Designing an antibody Fv against a DUF4224 domain-containing protein

The target, a DUF4224 domain-containing protein or one domain of it: MYLTAEQLSELTGLRPNQRAAIRRWLASRGWVFTTSATGFPQVLTRYHDARMMGQIAASQEQAAEIEPNYGAFAK

The starting Fv: VH: EVQLQQSGTVLARPGASVKMSCKASGYSFKLYAIHWVKQRPGQGLEWIGTIGPLSGLTSYNQKFKGKAKLTAVTSASTAYMEVSSLTNEDSAVYYCTRGSYDKYIGLEYWGQGTSVTVSS VL: DVLMTQTPLSLPVSLGDQASISCRSSQSLLHSNGDNLLEWYLQKPGQSPKLLIYKASNRFSGVPDRFSGSGSGTDFTLKISRVEAEDLGVYYCFQKYNGFTFGGGTKLEIK

Computed backbone of the complex, before any changes:
Amino acid sequence: MYLTAEQLSELTGLRPNQRAAIRRWLASRGWVFTTSATGFPQVLTRYHDARMMGQIAASQEQAAEIEPNYGAFAK
Amino acid sequence: EVQLQQSGTVLARPGASVKMSCKASGYSFKLYAIHWVKQRPGQGLEWIGTIGPLSGLTSYNQKFKGKAKLTAVTSASTAYMEVSSLTNEDSAVYYCTRGSYDKYIGLEYWGQGTSVTVSS
Amino acid sequence: DVLMTQTPLSLPVSLGDQASISCRSSQSLLHSNGDNLLEWYLQKPGQSPKLLIYKASNRFSGVPDRFSGSGSGTDFTLKISRVEAEDLGVYYCFQKYNGFTFGGGTKLEIK
């Protein structure tokens, strides 16, 4: 369902408990994710794979079907 | 030291299927896409499709839908491609290649290729 | 779908010559972020393809500086300033803007 803390650590190179840093890493690169009540970033495994597959059309379809599109920052 | 080791040469009869493998080492297999590419003798490169090993999500070139099937076994760090209903047009070298973490840096690592020959 | 057309199909050269290879796409490869999603690959005889250039103009790690890529939108060029024997083979452009498409290839060979 969601990437585990270990998988997020492998993806970002950050420690699993660095939730704020992991969120900043994801947001700065335009990843779509939600945030749990405790601040943990929630990235769907299917969305992760669509990103790593490098297909713009596939990524757009995945985001529209599963999660609302979140902007990286309101800046 | 990223390596993609592909399975050996296949001699097949028309109408059969072949399943070839691409074993990855030197990186976290489940976090990177694997692409497959076809090259007929004396011809150019043709993109077949890609797989995300973590979820099993696939995307195919329309030409190869129903012809090629991509799978992955993450515990074995191995991607597979099955080509069905073989004809002479399927005689080719098939490459696996790994996508990049940075979506803008291309296909950095390539397997050595699997040669498939379909003959009657 | 995006069509990729390479010219010439064959490019005979003498060692030390400059070589220039053209790639045209049927639609713009320019992403809204300013990047052109176009790559160049070299396949030497008997070998797997190798990445040379990404984002139209960025040399991949370890690629000699005699290779340069240029262009934007639909028209792209790969130049080799002084061809060496190790540069011989088939060059492919590759788009990843909408799906994935290789060009037909350009064979760089000795006159």

Binder residues carry H: (heavy) or L: (light), and target residues have no prefix. Numbering is sequential along each chain. All structures and binding effects here are computed, not measured.

The site is largely helical. At the start, CDR-H1 lies against Glu10, His48, Met52 and Met53, CDR-H2 hydrogen-bonds to Asp49, CDR-H3 reaches Leu11 and Trp25, and the light chain meets Gly54 through Ile56.

1. Does H:Lys30Ile/H:Leu54Trp/H:Ser55Arg/L:Leu37Ile make the binder stick better? No, predicted binding stays roughly where it was. The pose shifts, H:Arg55 trades serine's hydrogen bonds to Asp49 for a salt bridge, and L:Ile37 packs against Ile56. H:Trp54 keeps Gln7 and His48 but loses leucine's other contacts, while H:Ile30 remains peripheral. Gains and losses may cancel, and we keep the starting design.

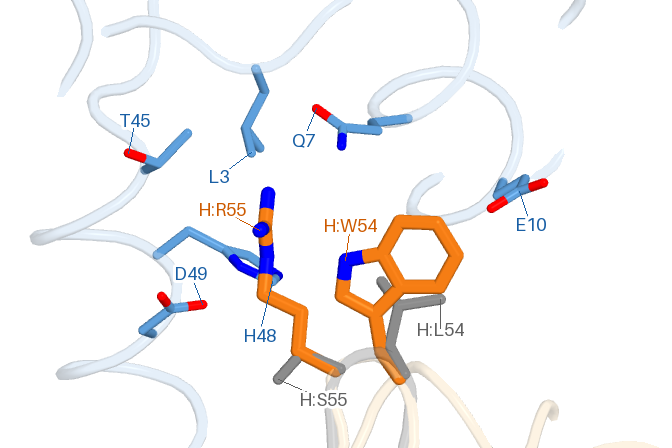
H:Leu54Trp and H:Ser55Arg near Gln7, His48 and Asp49, with the old binder laid onto the new pose, old side chains gray, new ones orange and target residues blue. Only one of the repeated predictions is pictured each time, with dashes for its possible hydrogen bonds; the text goes by what most predictions agree on, which may be fewer bonds.

2. Does the H:Thr58Leu candidate bind more tightly than the best design so far? No, modelled binding is essentially unchanged. Either side chain at this CDR-H2 position only grazes Met53, so the added hydrophobic surface probably has little to bury against.

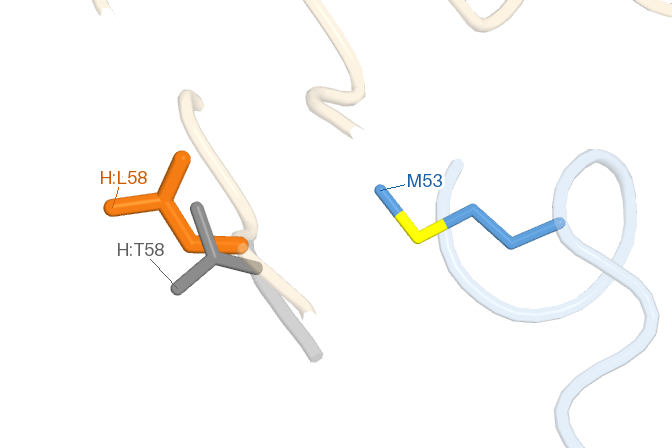
H:Thr58Leu beside Met53.

3. Should we consider H:Tyr101Leu a gain-of-binding substitution? No, it is predicted to be neutral. In CDR-H3, tyrosine touches Leu11, Trp25 and Met52, whereas leucine keeps only Leu11. A new contact between L:Tyr97 and Ala58 may compensate, or the ring may contribute little here.

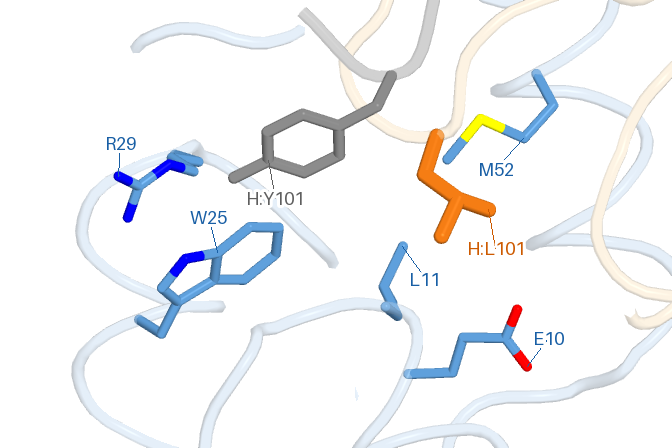
H:Tyr101Leu with Leu11, Trp25 and Met52.

4. If we swap in H:His35Phe/H:Ser55Asn/H:Lys103Tyr/L:Lys96Asn, does the binder hold on any differently? Yes, it is predicted to hold on better, and we carry all four forward. In a shifted pose, H:Phe35 packs against Met53, which histidine only brushed. H:Tyr103 lies against Ile56, replacing a lysine uncomfortably near the positive Arg51. H:Asn55 keeps a backbone hydrogen bond to Asp49 and adds one to Thr45, while L:Asn96 has no lasting contact. Nonpolar packing and relief of repulsion are plausible causes, but we cannot credit any single substitution.

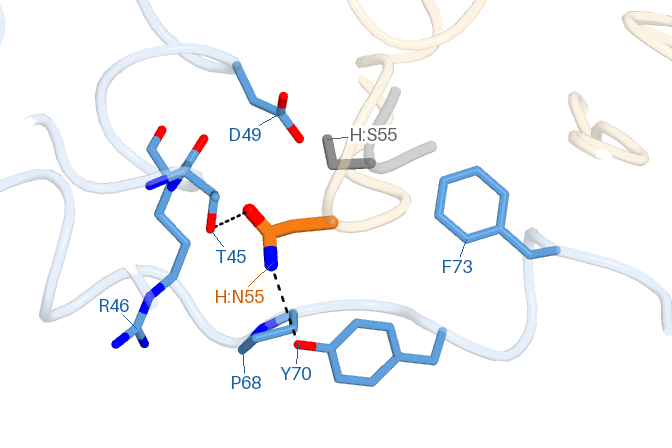
H:Ser55Asn with Thr45, Arg46 and Asp49.

5. Does H:Leu31Tyr/H:Phe35Met/H:Thr50Trp/H:Tyr101Ile outperform the best design so far? No, it is predicted to underperform badly, with no reliable pose. The original residues span the site: H:Leu31 against Gln7, Glu10 and Leu11, H:Phe35 and H:Thr50 against Met53, and H:Tyr101 against Trp25. The larger rings may crowd the interface, but this candidate cannot separate the causes.

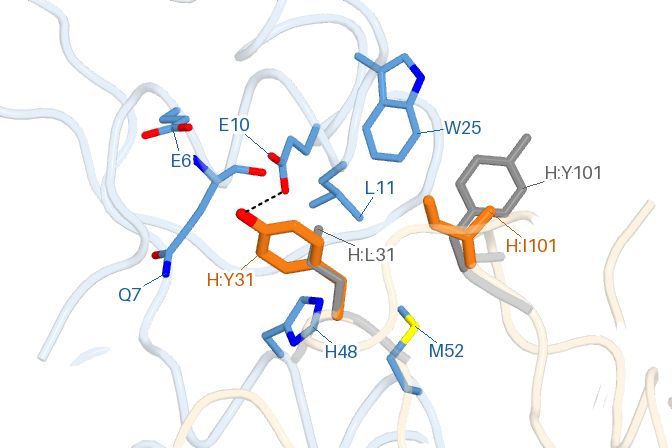
H:Leu31Tyr and H:Tyr101Ile with Gln7, Glu10, Leu11 and Trp25.

6. Does H:Leu31Asn alone make the binder stick better? No, it makes predicted binding much worse, and the model finds no convincing placement. This CDR-H1 leucine nestles against Gln7, Glu10 and Leu11, with a backbone hydrogen bond to His48. Asparagine is similar in size but polar, suggesting that this spot needs a nonpolar side chain.

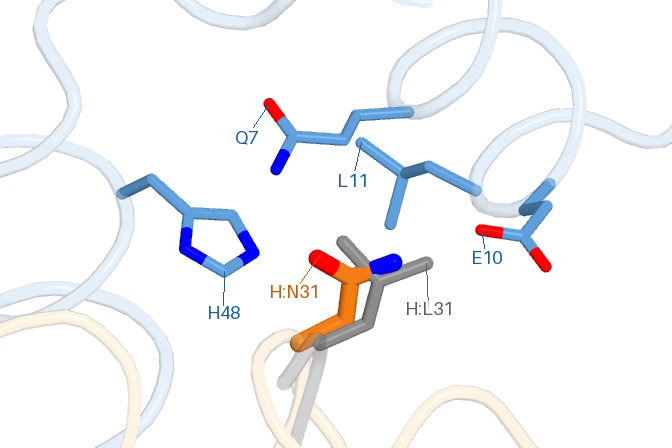
H:Leu31Asn, laid onto the earlier design's pose, with Gln7, Glu10, Leu11 and His48.

7. Does H:Phe35Ile/H:Thr50Phe/H:Leu54Ile/H:Gly56Gln bind more tightly? No, computed binding is far weaker, and the pose is uncertain. These substitutions alter H:Phe35 and H:Thr50 against Met53, reshape the leucine against Thr45 and His48, and add a side chain to a CDR-H2 glycine close to Asp49. Any of them could spoil the fit.

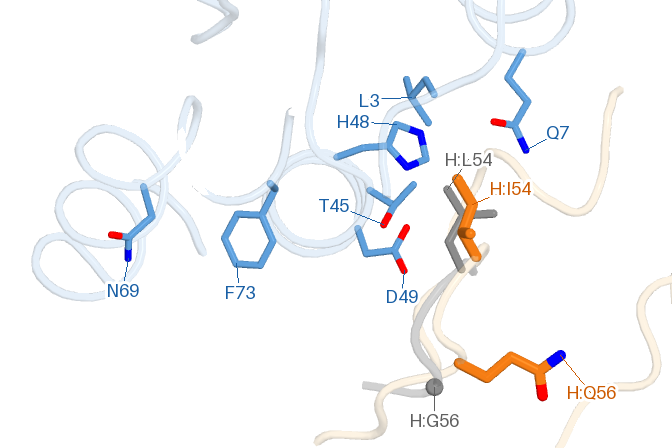
H:Leu54Ile and H:Gly56Gln with Thr45, His48 and Asp49.

8. Is H:Gly52Tyr a gain-of-binding substitution? No, it loses binding in the prediction. Glycine makes little contact, while tyrosine hydrogen-bonds to His48 and packs against His48, Met52 and Met53. But the pose moves, separating H:Ala33 from Met53, H:Pro53 from Asp49 and H:Leu54 from His48. The ring seems to win its contacts at its neighbors' expense.

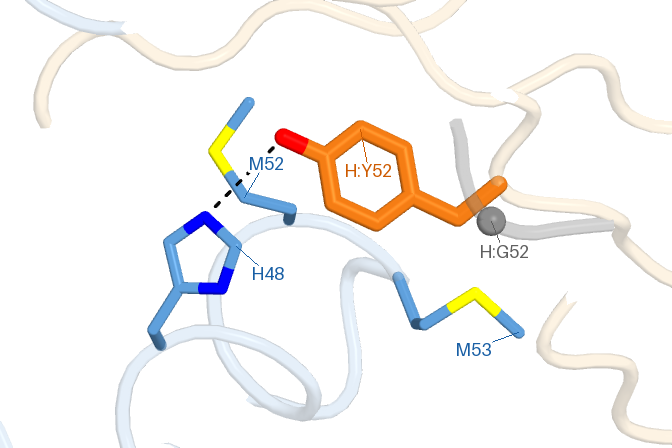
H:Gly52Tyr with His48, Met52 and Met53, the old binder laid onto the new pose.

9. If we swap in H:Leu31Tyr by itself, does the hold change? Yes, the binder is predicted to lose much of its hold, leaving no dependable pose. Tyrosine is probably too bulky for leucine's place against Gln7, Glu10 and Leu11. Together with the asparagine result, this suggests that both shape and nonpolar character matter. This substitution alone could account for candidate 5.

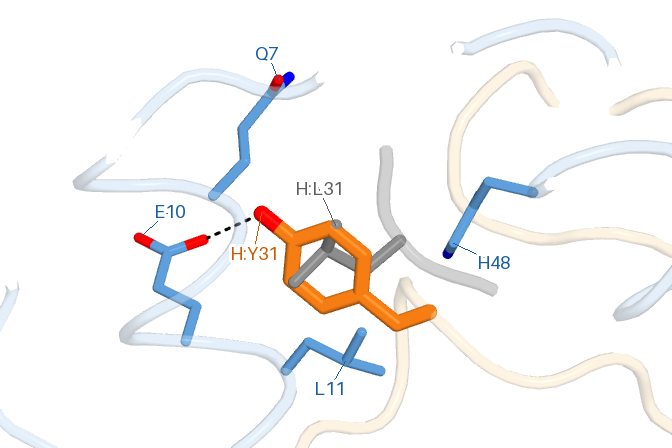
H:Leu31Tyr with Gln7, Glu10, Leu11 and His48.

10. Does H:Ser100Asp outperform the best design so far? No, it underperforms in the model. Both residues at this CDR-H3 position merely skim Met52, so direct contacts explain little. H:Asp102 gains Trp31, while contacts with Ile66 and Ala72 disappear. Perhaps the added charge is poorly accommodated beside methionine.

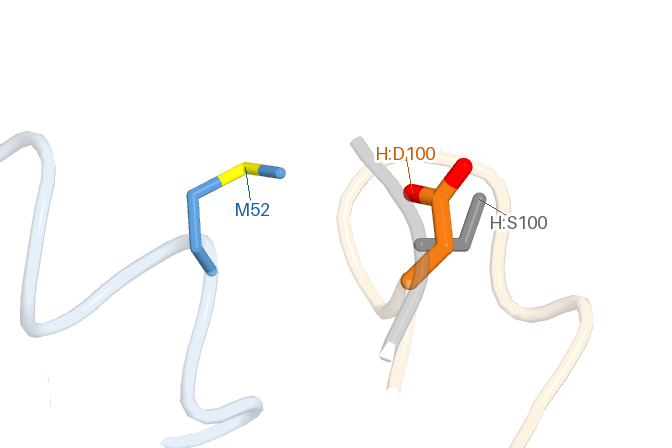
H:Ser100Asp beside Met52.

11. Does H:Leu57Gln make the binder stick better? No, predicted binding stays about level. In CDR-H2, glutamine keeps leucine's packing against Met53 but gives up Ile66. As the pose shifts, contacts with Ala72 go, and others form with Asp49 and Met52. This position apparently tolerates a polar side chain.

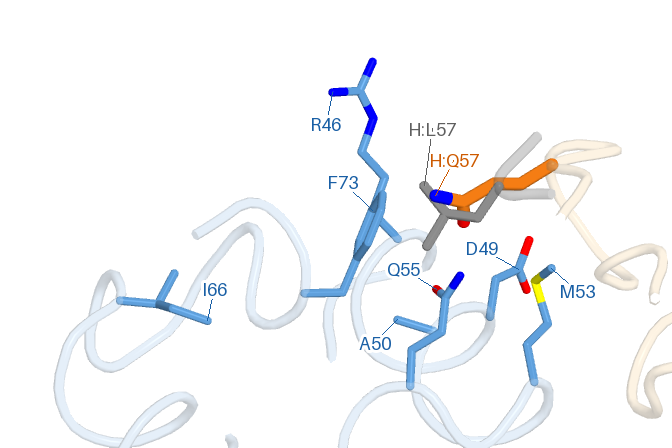
H:Leu57Gln with Asp49, Met53 and Ile66.

12. Does H:Ser28Thr/H:Leu31Tyr/H:Leu57Ile/H:Tyr101Pro bind more tightly? No, binding is expected to be far weaker, with no trustworthy pose. H:Ser28 was marginal at Glu10, H:Leu57 lay against Met53 and Ile66, and H:Tyr101 against Trp25. Since H:Leu31Tyr is so damaging alone, we learn little about its companions.

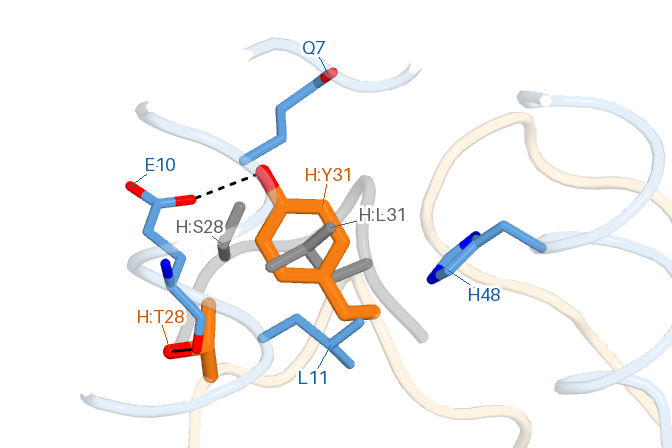
H:Leu31Tyr and H:Ser28Thr with Gln7, Glu10 and Leu11.

13. Should we count H:Ser28Arg as gaining binding? No, predicted binding falls. Where serine hardly reached Glu10, this CDR-H1 arginine packs against it and forms a salt bridge. However, the pose shifts, and CDR-H2 loses contacts with Asp49 and Ile66. A salt bridge at the edge may not repay that disturbance.

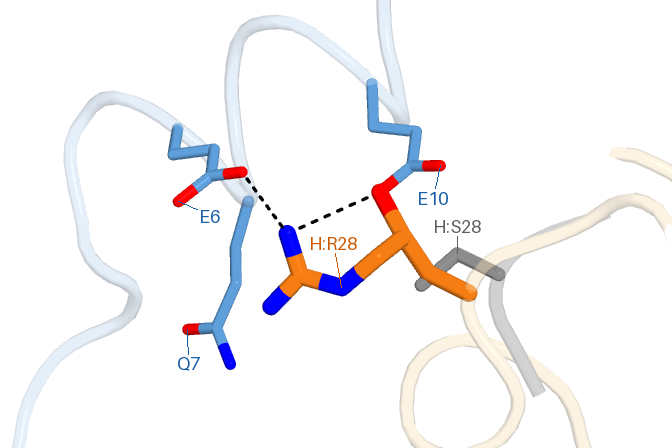
H:Ser28Arg with Glu6, Gln7 and Glu10.

14. If we swap in H:Ala33Gly, does the binder hold on differently? Yes, it holds on better in the model, and we keep the substitution. Alanine packed against Met52 and Met53, whereas glycine makes a backbone-to-backbone hydrogen bond with Met52. H:Pro53 gains Met53, H:Asp102 gains a backbone hydrogen bond to Trp31, and H:Tyr103 reaches Trp25, although CDR-H2 loses hydrogen bonds to Thr45 and Asp49. Removing the methyl group probably lets CDR-H1 sit closer.

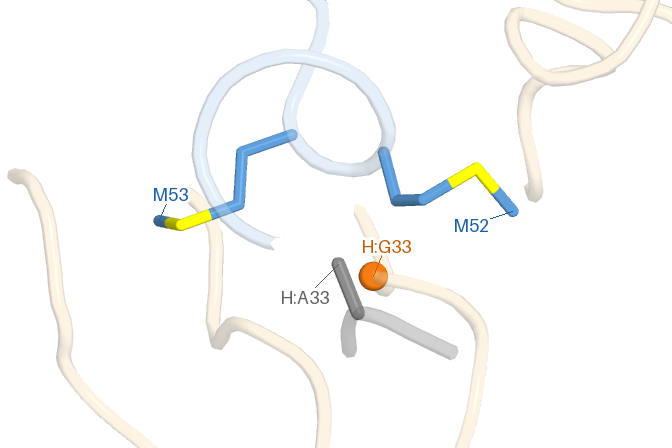
H:Ala33Gly with Met52 and Met53.

15. Does H:Leu57Val outperform the best design so far, now carrying H:Gly33? No, they are predicted to perform alike. Leucine now only brushes Met53, as does valine. Like the glutamine result, this suggests that the side chain here contributes little.

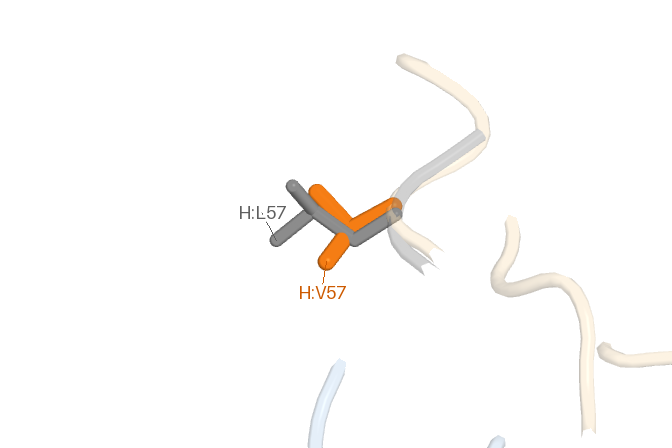
H:Leu57Val, with no target residue close enough to draw.

16. Does H:Gly52Tyr make the binder stick better on this new background? No, it again worsens predicted binding. Where glycine just grazed Met53, tyrosine hydrogen-bonds to His48 and packs against His48, Asp49, Met52 and Met53. Meanwhile, H:Leu31 loses its backbone hydrogen bond to His48, and H:Pro53 loses His48 and Asp49. Once more, the ring appears to displace better-placed neighbors.

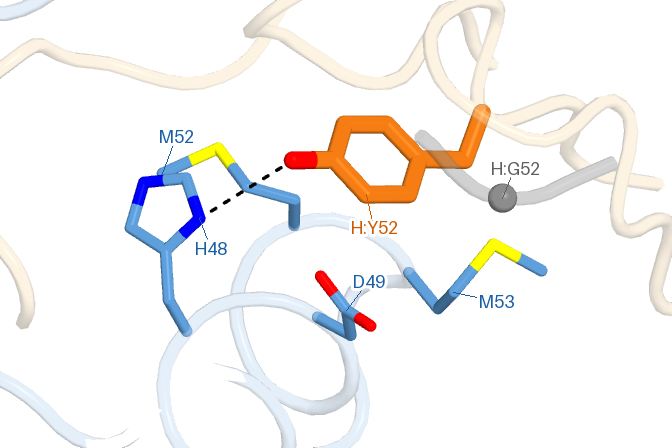
H:Gly52Tyr with His48, Asp49, Met52 and Met53.

The best design overall is candidate 14, carrying H:Ala33Gly/H:His35Phe/H:Ser55Asn/H:Lys103Tyr/L:Lys96Asn. It is predicted to bind far better than the start, with moderate confidence in the modelled interface.

Its sequence: VH: EVQLQQSGTVLARPGASVKMSCKASGYSFKLYGIFWVKQRPGQGLEWIGTIGPLNGLTSYNQKFKGKAKLTAVTSASTAYMEVSSLTNEDSAVYYCTRGSYDYYIGLEYWGQGTSVTVSS VL: DVLMTQTPLSLPVSLGDQASISCRSSQSLLHSNGDNLLEWYLQKPGQSPKLLIYKASNRFSGVPDRFSGSGSGTDFTLKISRVEAEDLGVYYCFQNYNGFTFGGGTKLEIK

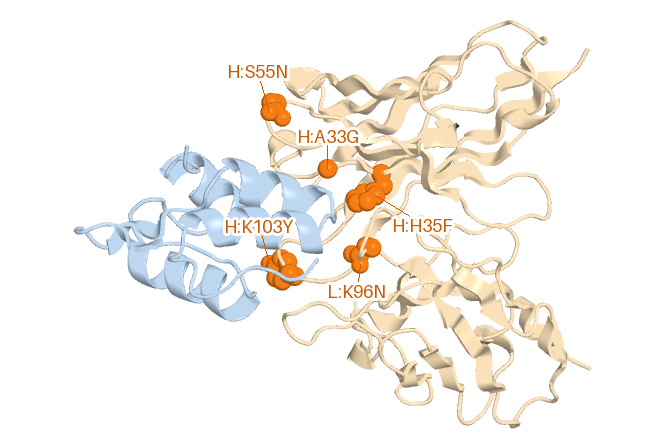
The final complex, with the target pale blue, the binder pale orange and side chains that differ from the start as orange spheres.

So what does this target want? The predictions favor a close, largely nonpolar fit around His48, Met52 and Met53. They favor leucine at H:31 against Gln7, Glu10 and Leu11, glycine at H:33 for backbone bonding to Met52, and glycine at H:52, apparently leaving room for H:Pro53. H:Phe35 and H:Thr50 cover Met53, and H:Tyr103 meets Trp25 and Arg29, though none is tested alone. Around this core, H:Lys30 pairs with Glu10, H:Tyr101 and H:Asp102 make backbone hydrogen bonds to Arg51, and H:Tyr104 and L:Leu37 pack against Ile56. H:57 and H:58 tolerate the substitutions tried singly.

The predictions disfavor polar or bulky replacements at H:31, tyrosine at H:52, aspartate at H:100 and arginine at H:28. An attractive new contact seems worth having only when the rest of the interface can stay well seated.